# Shaping a minibinder for a Roseateles lipoprotein

The site on this ABC-type transport auxiliary lipoprotein family protein from Roseateles posed a mixed chemical problem. Leucines and aromatic rings offered greasy surface to cover, but among them lay charged side chains and backbone groups that needed hydrogen-bond partners if they were to give up water.

Target sequence: MLYAGAAALLLGACALGGKTTAAPAVFDLGPALAAERTQAPLVDLQLTEMSAPPWLATPGIAYRLVYLNEFQAQFYRDSRWLAPPAALLSERLRQKVAQGGRNAAGRTVALRLELVEFEQRFSSPTQSEVRVSLRARLGEGAGLTQVFELVKPSPSADAAGAVRAFSEASDQLLTQVLTWTALNGKP

Starting binder, 69 residues: MSFREKIEAELYPFFELIKDMGNNIPLQAMIKDKEALLEEAGFTEEQYEEFLEIVEEIAKEYNMEVDTQ

Here is the predicted structure of the unmutated complex.
């Protein structure tokens, strides 16, 4: 397989992206996007804080240089999250639920989320994407379980680009979760 | 643009990235792969040697160690 890294250097005028080419010390997911339509009436959700495995329970921004070693996770030295990703996602979810209003029927269903993946992956020195995966459980006990995954290209292959991609992926993925709860939230 | 100017334009953003990462693993991997630089990227032997010189110059600017041997 061709190694596009060196070829990209010769062919690309890949300059520094827009602003923030200097590495900001601390990032969050930005403001929540505008409310999005669902395909079914919303149910009232009882939310708990999103859980995460120990390696994601840190404010480090995780990345992999897949073109060099797909088994090695690394973290940026000079860029990090404001809080561990699960905490950022929990707050974003609360914001989205608040924007949706309450169901007149007054039904409440438990929603539990587990963060599975939250990392940037470089396919070359100039190309990266982010991967976000959640496992959701709706209802009592074992409940109904679903895995949600999204992959989104980074607008630039650096921490700032990853942050933008994570923010967009997180909004889209949480909207998919909320749509799923609306379609499957039984009294 | 000259070869040097093209290489510098690509290397400076790359050095900003590896500075933020806090390691030179991606840089060492790229410069050690001479075959890719000659065959896939199309460098002449002279361009490869100049590339390594440019890398050493920029690495000094960023206070980074690099092994070009």
């Amino acid at each position: 397989m061709l190694y596009a890294g060196a070829a990209a250097l010769l062919l690309g005028a890949c300059a520094l992206g827009g602003k923030t080419t200097a590495a900001p010390a601390v990032f969050d997911l930005g403001p929540a996007l505008a409310a999005e339509r669902t395909q079914a009436p919303l149910v009232d959700l009882q939310l708990t804080e999103m859980s995460a495995p120990p390696w994601l329970a840190t404010p480090g921004i995780a990345y992999r240089l897949v073109y060099l070693n797909e088994f090695q996770a690394q973290f940026y030295r000079d860029s990090r999250w404001l809080a561990p990703p699960a905490a950022l996602l929990s707050e974003r979810l609360r914001q989205k639920v608040a924007q949706g209003g309450r169901n007149a029927a007054g039904r409440t269903v438990a929603l539990r989320l587990e963060l599975v993946e939250f990392e940037q992956r470089f396919s070359s020195p100039t190309q990266s994407e982010v991967r976000v995966s959640l496992r959701a459980r709706l209802g009592e006990g074992a409940g109904l379980t679903q895995v949600f995954e999204l992959v989104k290209p980074s607008p630039s292959a650096d921490a700032a680009g990853a942050v933008r991609a994570f923010s967009e992926a997180s909004d889209q993925l949480l909207t998919q979760v909320l749509t799923w709860t609306a379609l499957n939230g039984k009294p | 643009m000259s070869f040097r100017e093209k290489i510098e334009a690509e290397l400076y953003p790359f050095f900003e990235l590896i500075k933020d990462m806090g390691n030179n693993i991606p840089l060492q991997a790229m410069i050690k792969d001479k075959e890719a630089l000659l065959e896939e990227a199309g460098f002449t032997e002279e361009q490869y040697e100049e590339f390594l010189e440019i890398v050493e110059e920029i690495a000094k600017e960023y206070n980074m160690e690099v092994d070009t041997q």

All structures and binding outcomes here were computed, and none was measured. Each round mutated the best design so far, called the reference, and was compared with it.

## Round 1: A to L at position 29

The binder's A29, in helix 2, rested against target L68. With leucine in its place, the binder was predicted to bind far worse. No reliable pose emerged, and the starting design remained the reference. Leucine suits a greasy neighbor chemically, but there may have been room for little more than a methyl group.

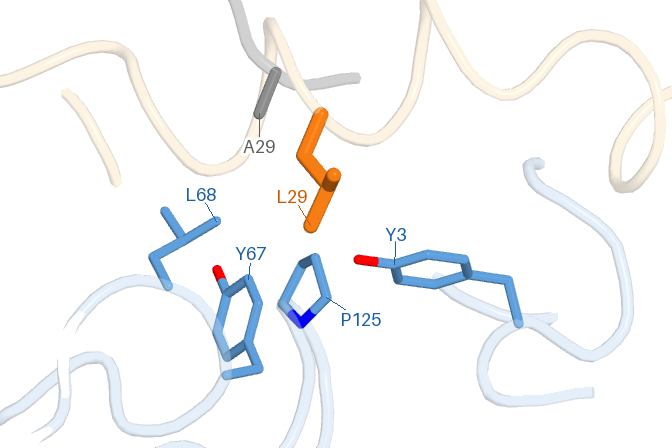
A to L at position 29 near target Y67 and L68, with the old side chain gray, the new one orange and target residues blue. These views use one predicted model apiece and draw its polar contacts as dashes; the text follows the consensus of the predictions, so the two can differ.

## Round 2: D to Y at position 20, E to N at 40, F to L at 51

In helix 1, the binder's D20 lay against target Y76 and D78 and hydrogen-bonded to R77, D78 and S79, largely through their backbone. Binder E40 touched target L2, while F51 grazed target L9.

Engineered into the reference, these mutations greatly loosened predicted binding and were dropped. The pose became uncertain. Losing aspartate's compact hydrogen-bonding group was a plausible cause, though the other mutations could have contributed.

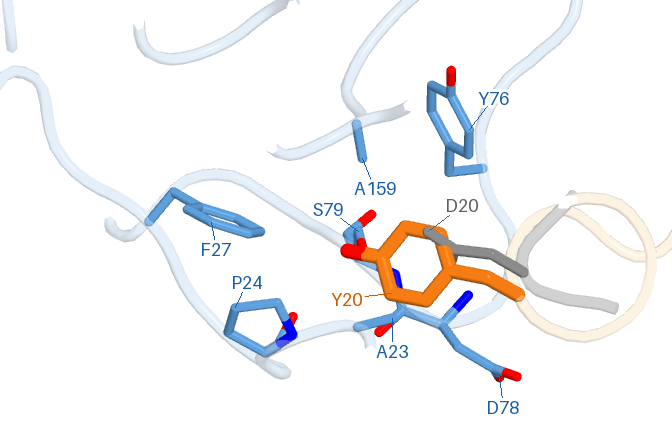
D to Y at position 20, overlaid on the earlier pose near target Y76, D78 and S79.

## Round 3: K to Q at position 19, D to F at 20

The binder's K19 made a backbone hydrogen bond with target R77, next to the polar network of D20. This variant was expected to bind much more loosely, gave no trustworthy pose and was set aside. Phenylalanine removed a negative charge from beside target D78, but its ring could not replace aspartate's side-chain hydrogen bonds, which may have mattered more.

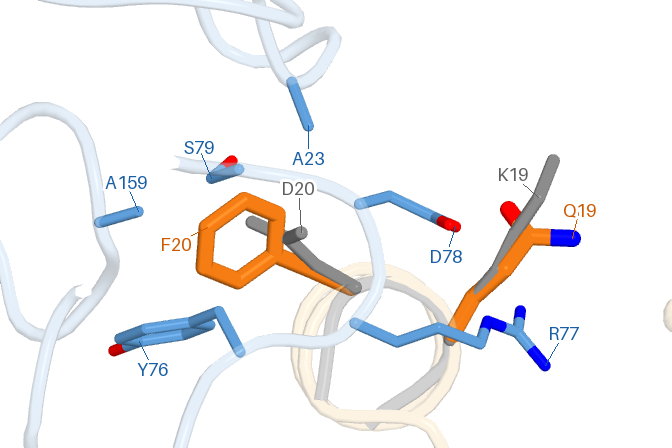
K to Q at position 19 and D to F at 20, overlaid on the earlier pose near target R77, D78 and S79.

## Round 4: L to W at position 17

The binder's L17, in helix 1, nestled against target Y76, F122 and D158. With tryptophan there, predicted binding was worse, and the reference stood. No dependable pose showed the new contacts, but the broad, rigid ring may have fitted poorly between those aromatic and acidic neighbors.

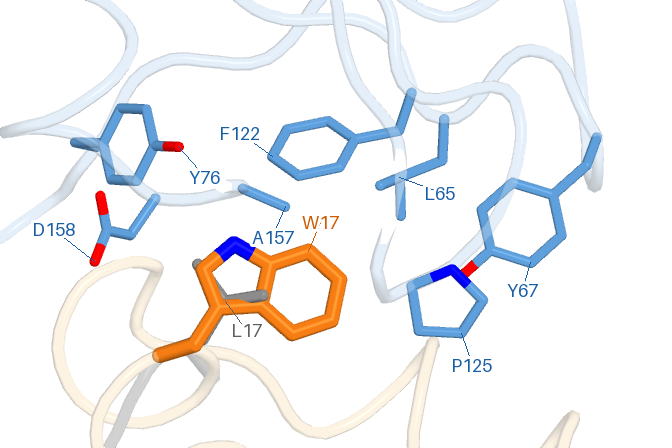
L to W at position 17 near target Y76, F122 and D158.

## Round 5: E to Y at position 10, D to F at 20, G to Y at 22

Binder E10 leaned on target L9, D20 held the target's R77 to S79 stretch, and the loop residue G22 brushed target R77. Together, the mutations sharply weakened predicted binding, left the pose unresolved and were discarded. Every variant with an aromatic ring at position 20 had fared badly, although none tested that change alone. Replacing glycine might also have strained the loop.

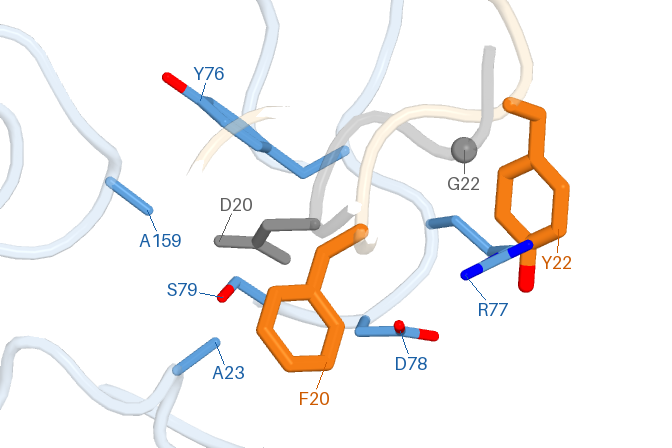
D to F at position 20 and G to Y at 22, overlaid on the earlier pose near target Y76, R77 and D78.

## Round 6: E to S at position 10

Here the binder's E10, lying against target L9, changed alone. The variant was expected to bind about as tightly as the reference, which was retained. Serine made no lasting target contact, suggesting that glutamate's touch on the leucine contributed little.

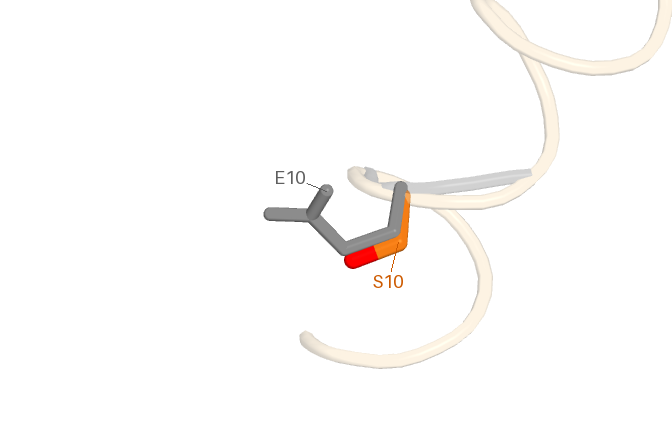
E to S at position 10, with the old binder overlaid on the new pose and no target residue close enough to draw.

## Round 7: L to E at position 17, K to F at 19, D to A at 33

Binder L17 contacted target Y76, F122 and D158, K19 bonded to target R77, and the loop residue D33 had no steady partner. With all three replaced, the binder was predicted to bind far worse and was not kept. No convincing pose formed. Glutamate at 17 may have been repelled by target D158, though its effect could not be separated from the others.

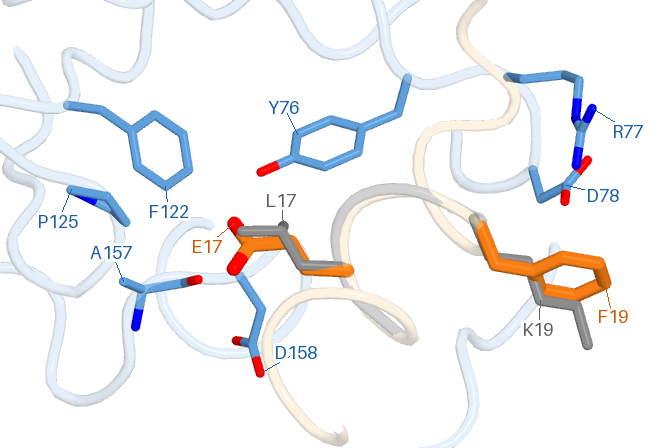
L to E at position 17 and K to F at 19, overlaid on the earlier pose near target Y76, R77 and D158.

## Round 8: L to I at position 17, A to Q at 41

Binder L17 sat by target Y76, F122 and D158, while A41, in helix 3, met target A6. The pair loosened predicted binding, gave no reliable pose and was dropped. Isoleucine branches closer to the backbone than leucine and may have fitted awkwardly, or glutamine may have crowded the close alanine-to-alanine contact.

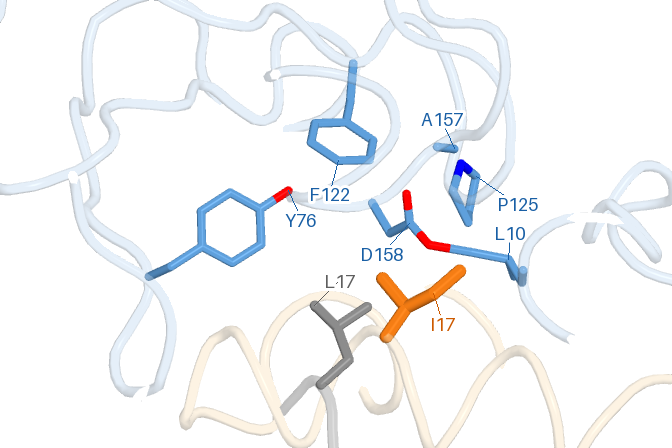
L to I at position 17 near target Y76, F122 and D158.

## Round 9: I to A at position 25

The binder's I25, in helix 2, only skimmed target L68 and Q74. The alanine variant was expected to bind far more tightly and became the reference.

A25 still grazed L68, but the notable changes lay nearby. Binder M21 gained a backbone-to-backbone hydrogen bond with target R77, and binder N23 gained a bond to target Q74, while D20 lost one to the backbone of target D78. Trimming a bulky side chain probably let the neighboring segment settle against the target. Alanine's preference for helices may also have helped.

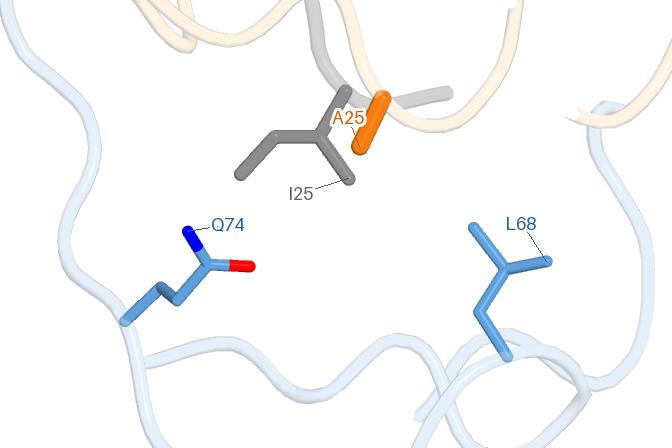
I to A at position 25 near target L68 and Q74.

## Round 10: A to L at position 9

The binder's A9, in helix 1, had no regular contact with the target. With leucine in place, predicted binding was about the same, so the reference stayed. The pose shifted, but leucine found no steady partner either, so its extra greasy surface apparently went unused.

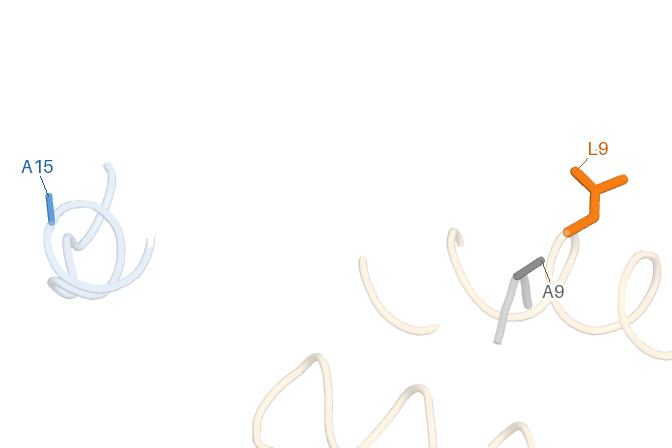
A to L at position 9 near target A15.

## Round 11: P to I at position 26

The binder's P26, in helix 2, pressed against target L65. Introducing isoleucine weakened predicted binding, and proline was retained. I26 still met L65 but reached nothing new. Binder D20 recovered its bond to the backbone of target D78, while M21 lost its backbone bond with target R77. The branched side chain may have unsettled that segment without adding packing in return.

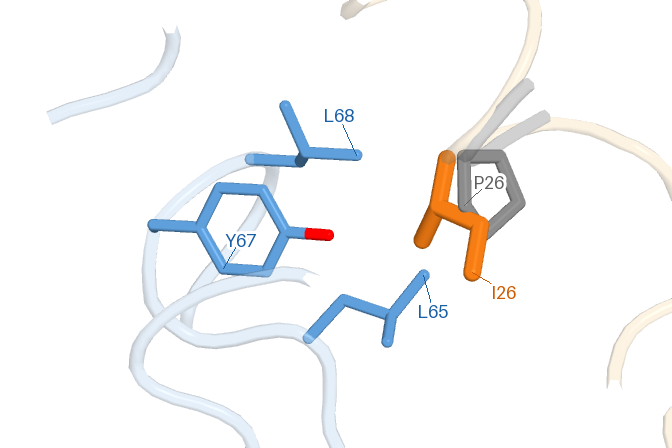
P to I at position 26 near target L65, Y67 and L68.

## Round 12: L to K at position 17, P to M at 26, E to K at 39

Binder L17 lay against target Y76, F122 and D158, P26 touched target L65, and E39, in helix 3, had no stable contact. This variant was expected to bind more tightly and became the reference.

K17 hydrogen-bonded to the backbone of target P125 and A157 and lay against D158. Unlike tryptophan, glutamate or isoleucine, lysine offered a flexible, positive tip suited to backbone carbonyls and an acidic neighbor. M26 kept L65 and also reached target F122 and P125, which proline and isoleucine had not. K39 made no steady contact.

Elsewhere, binder D20 regained a bond to the backbone of target D78, and M21 bonded through its backbone to target Y63. Their backbone-to-backbone bonds with D78 and R77, respectively, disappeared, as did binder F14's contact with target P125. K17 and M26 were both plausible contributors, but neither was tested alone.

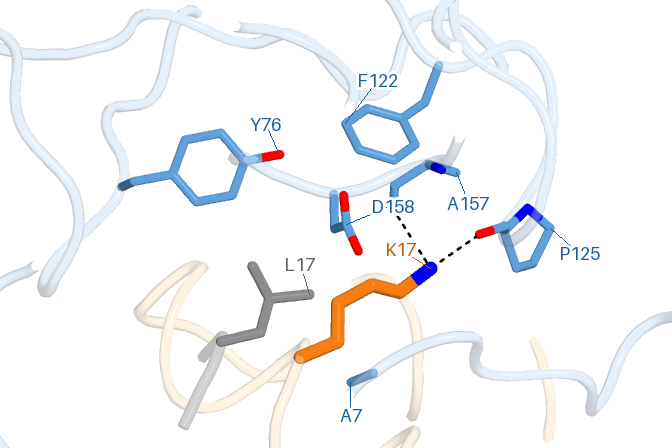
L to K at position 17 near target P125, A157 and D158.

## Round 13: E to D at position 45

The binder's E45, in helix 4, made no persistent target contact. With aspartate there, the binder was predicted to bind far worse, lacked a credible pose and was rejected. The contacts did not explain this, although aspartate's weaker preference for helices might have disturbed the fold.

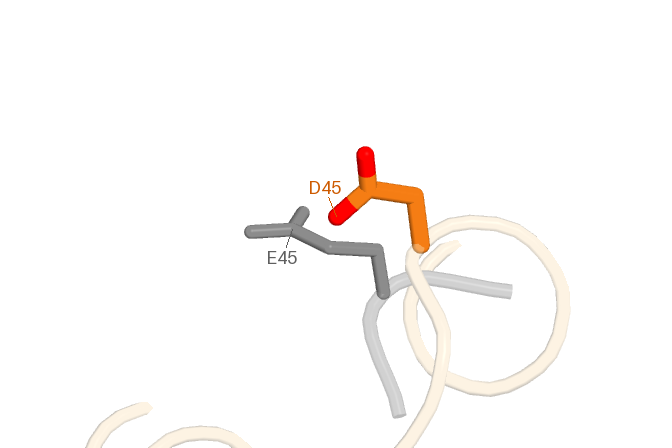
E to D at position 45, overlaid on the earlier pose with no target residue close enough to draw.

## Round 14: N to G at position 63

The binder's N63 sat in a loop with no steady target partner. The glycine mutation roughly preserved predicted binding and was not carried forward. The pose moved, but G63 also stayed off the target, consistent with a position that mattered little to the interface.

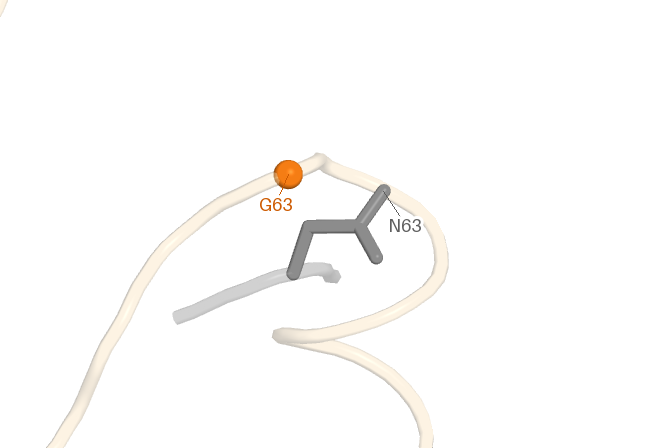
N to G at position 63, with no target residue close enough to draw.

## Round 15: N to V at position 24, I to L at 54

Neither the binder's loop residue N24 nor I54, in helix 4, touched the target consistently. The double mutant was expected to bind more tightly and became the reference. Neither new side chain made a steady contact, and binder K19 lost its backbone bond with target R77. The contacts therefore left the gain unexplained, though either mutation might have steadied the binder's own shape.

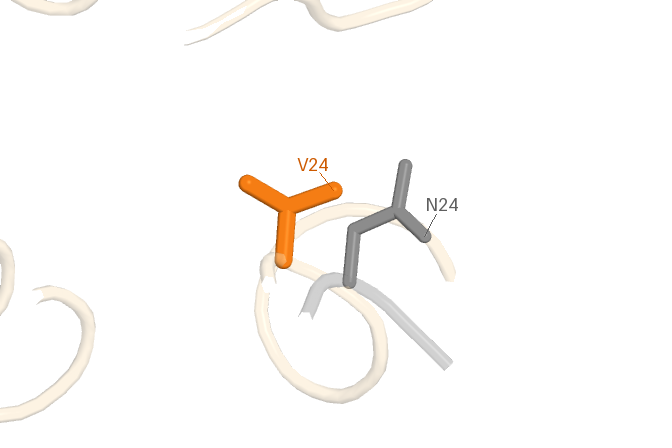
N to V at position 24, with no target residue close enough to draw.

## The final design

The best design combined the mutations from rounds 9, 12 and 15: K17, V24, A25, M26, K39 and L54. It was predicted to bind far better than the starting binder, with a confidently modelled interface.

Final sequence: MSFREKIEAELYPFFEKIKDMGNVAMLQAMIKDKEALLKEAGFTEEQYEEFLELVEEIAKEYNMEVDTQ

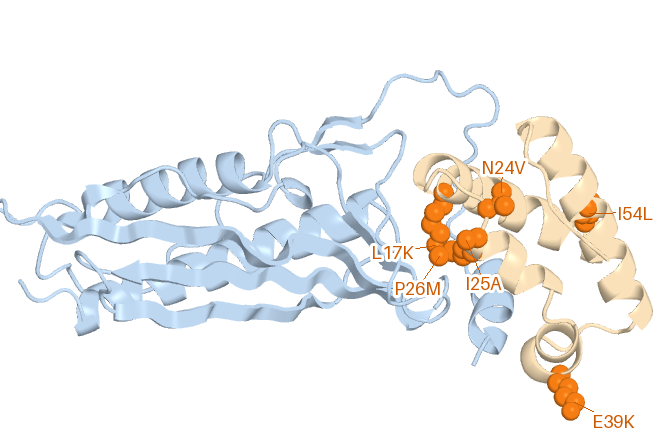
The final complex, with the target pale blue, the binder pale orange and side chains that differ from the start shown as orange spheres.

## What the predictions favored

The modelled interface centered on binder positions 17 to 26. The predictions favored keeping a compact hydrogen-bonding residue at 20, where aspartate engaged target R77 to S79 despite the like charge of D78. M21 covered target Y63, Y76 and F122, while N23 bonded to target Y63 and Q74. Lysine at 17, reaching the backbone of target P125 and A157, and methionine at 26, spanning target L65, F122 and P125, were favored in combination. At the edge, binder L11, F14, M30 and F51 gathered around target L9.

Small side chains were preferred near target L68, with alanine at 25 giving the clearest single gain and alanine at 29 outperforming leucine. The predictions argued against tryptophan at 17, isoleucine at 26 and aspartate at 45. Less directly, because other mutations accompanied them, they also disfavored aromatic rings at 20 and glutamate at 17.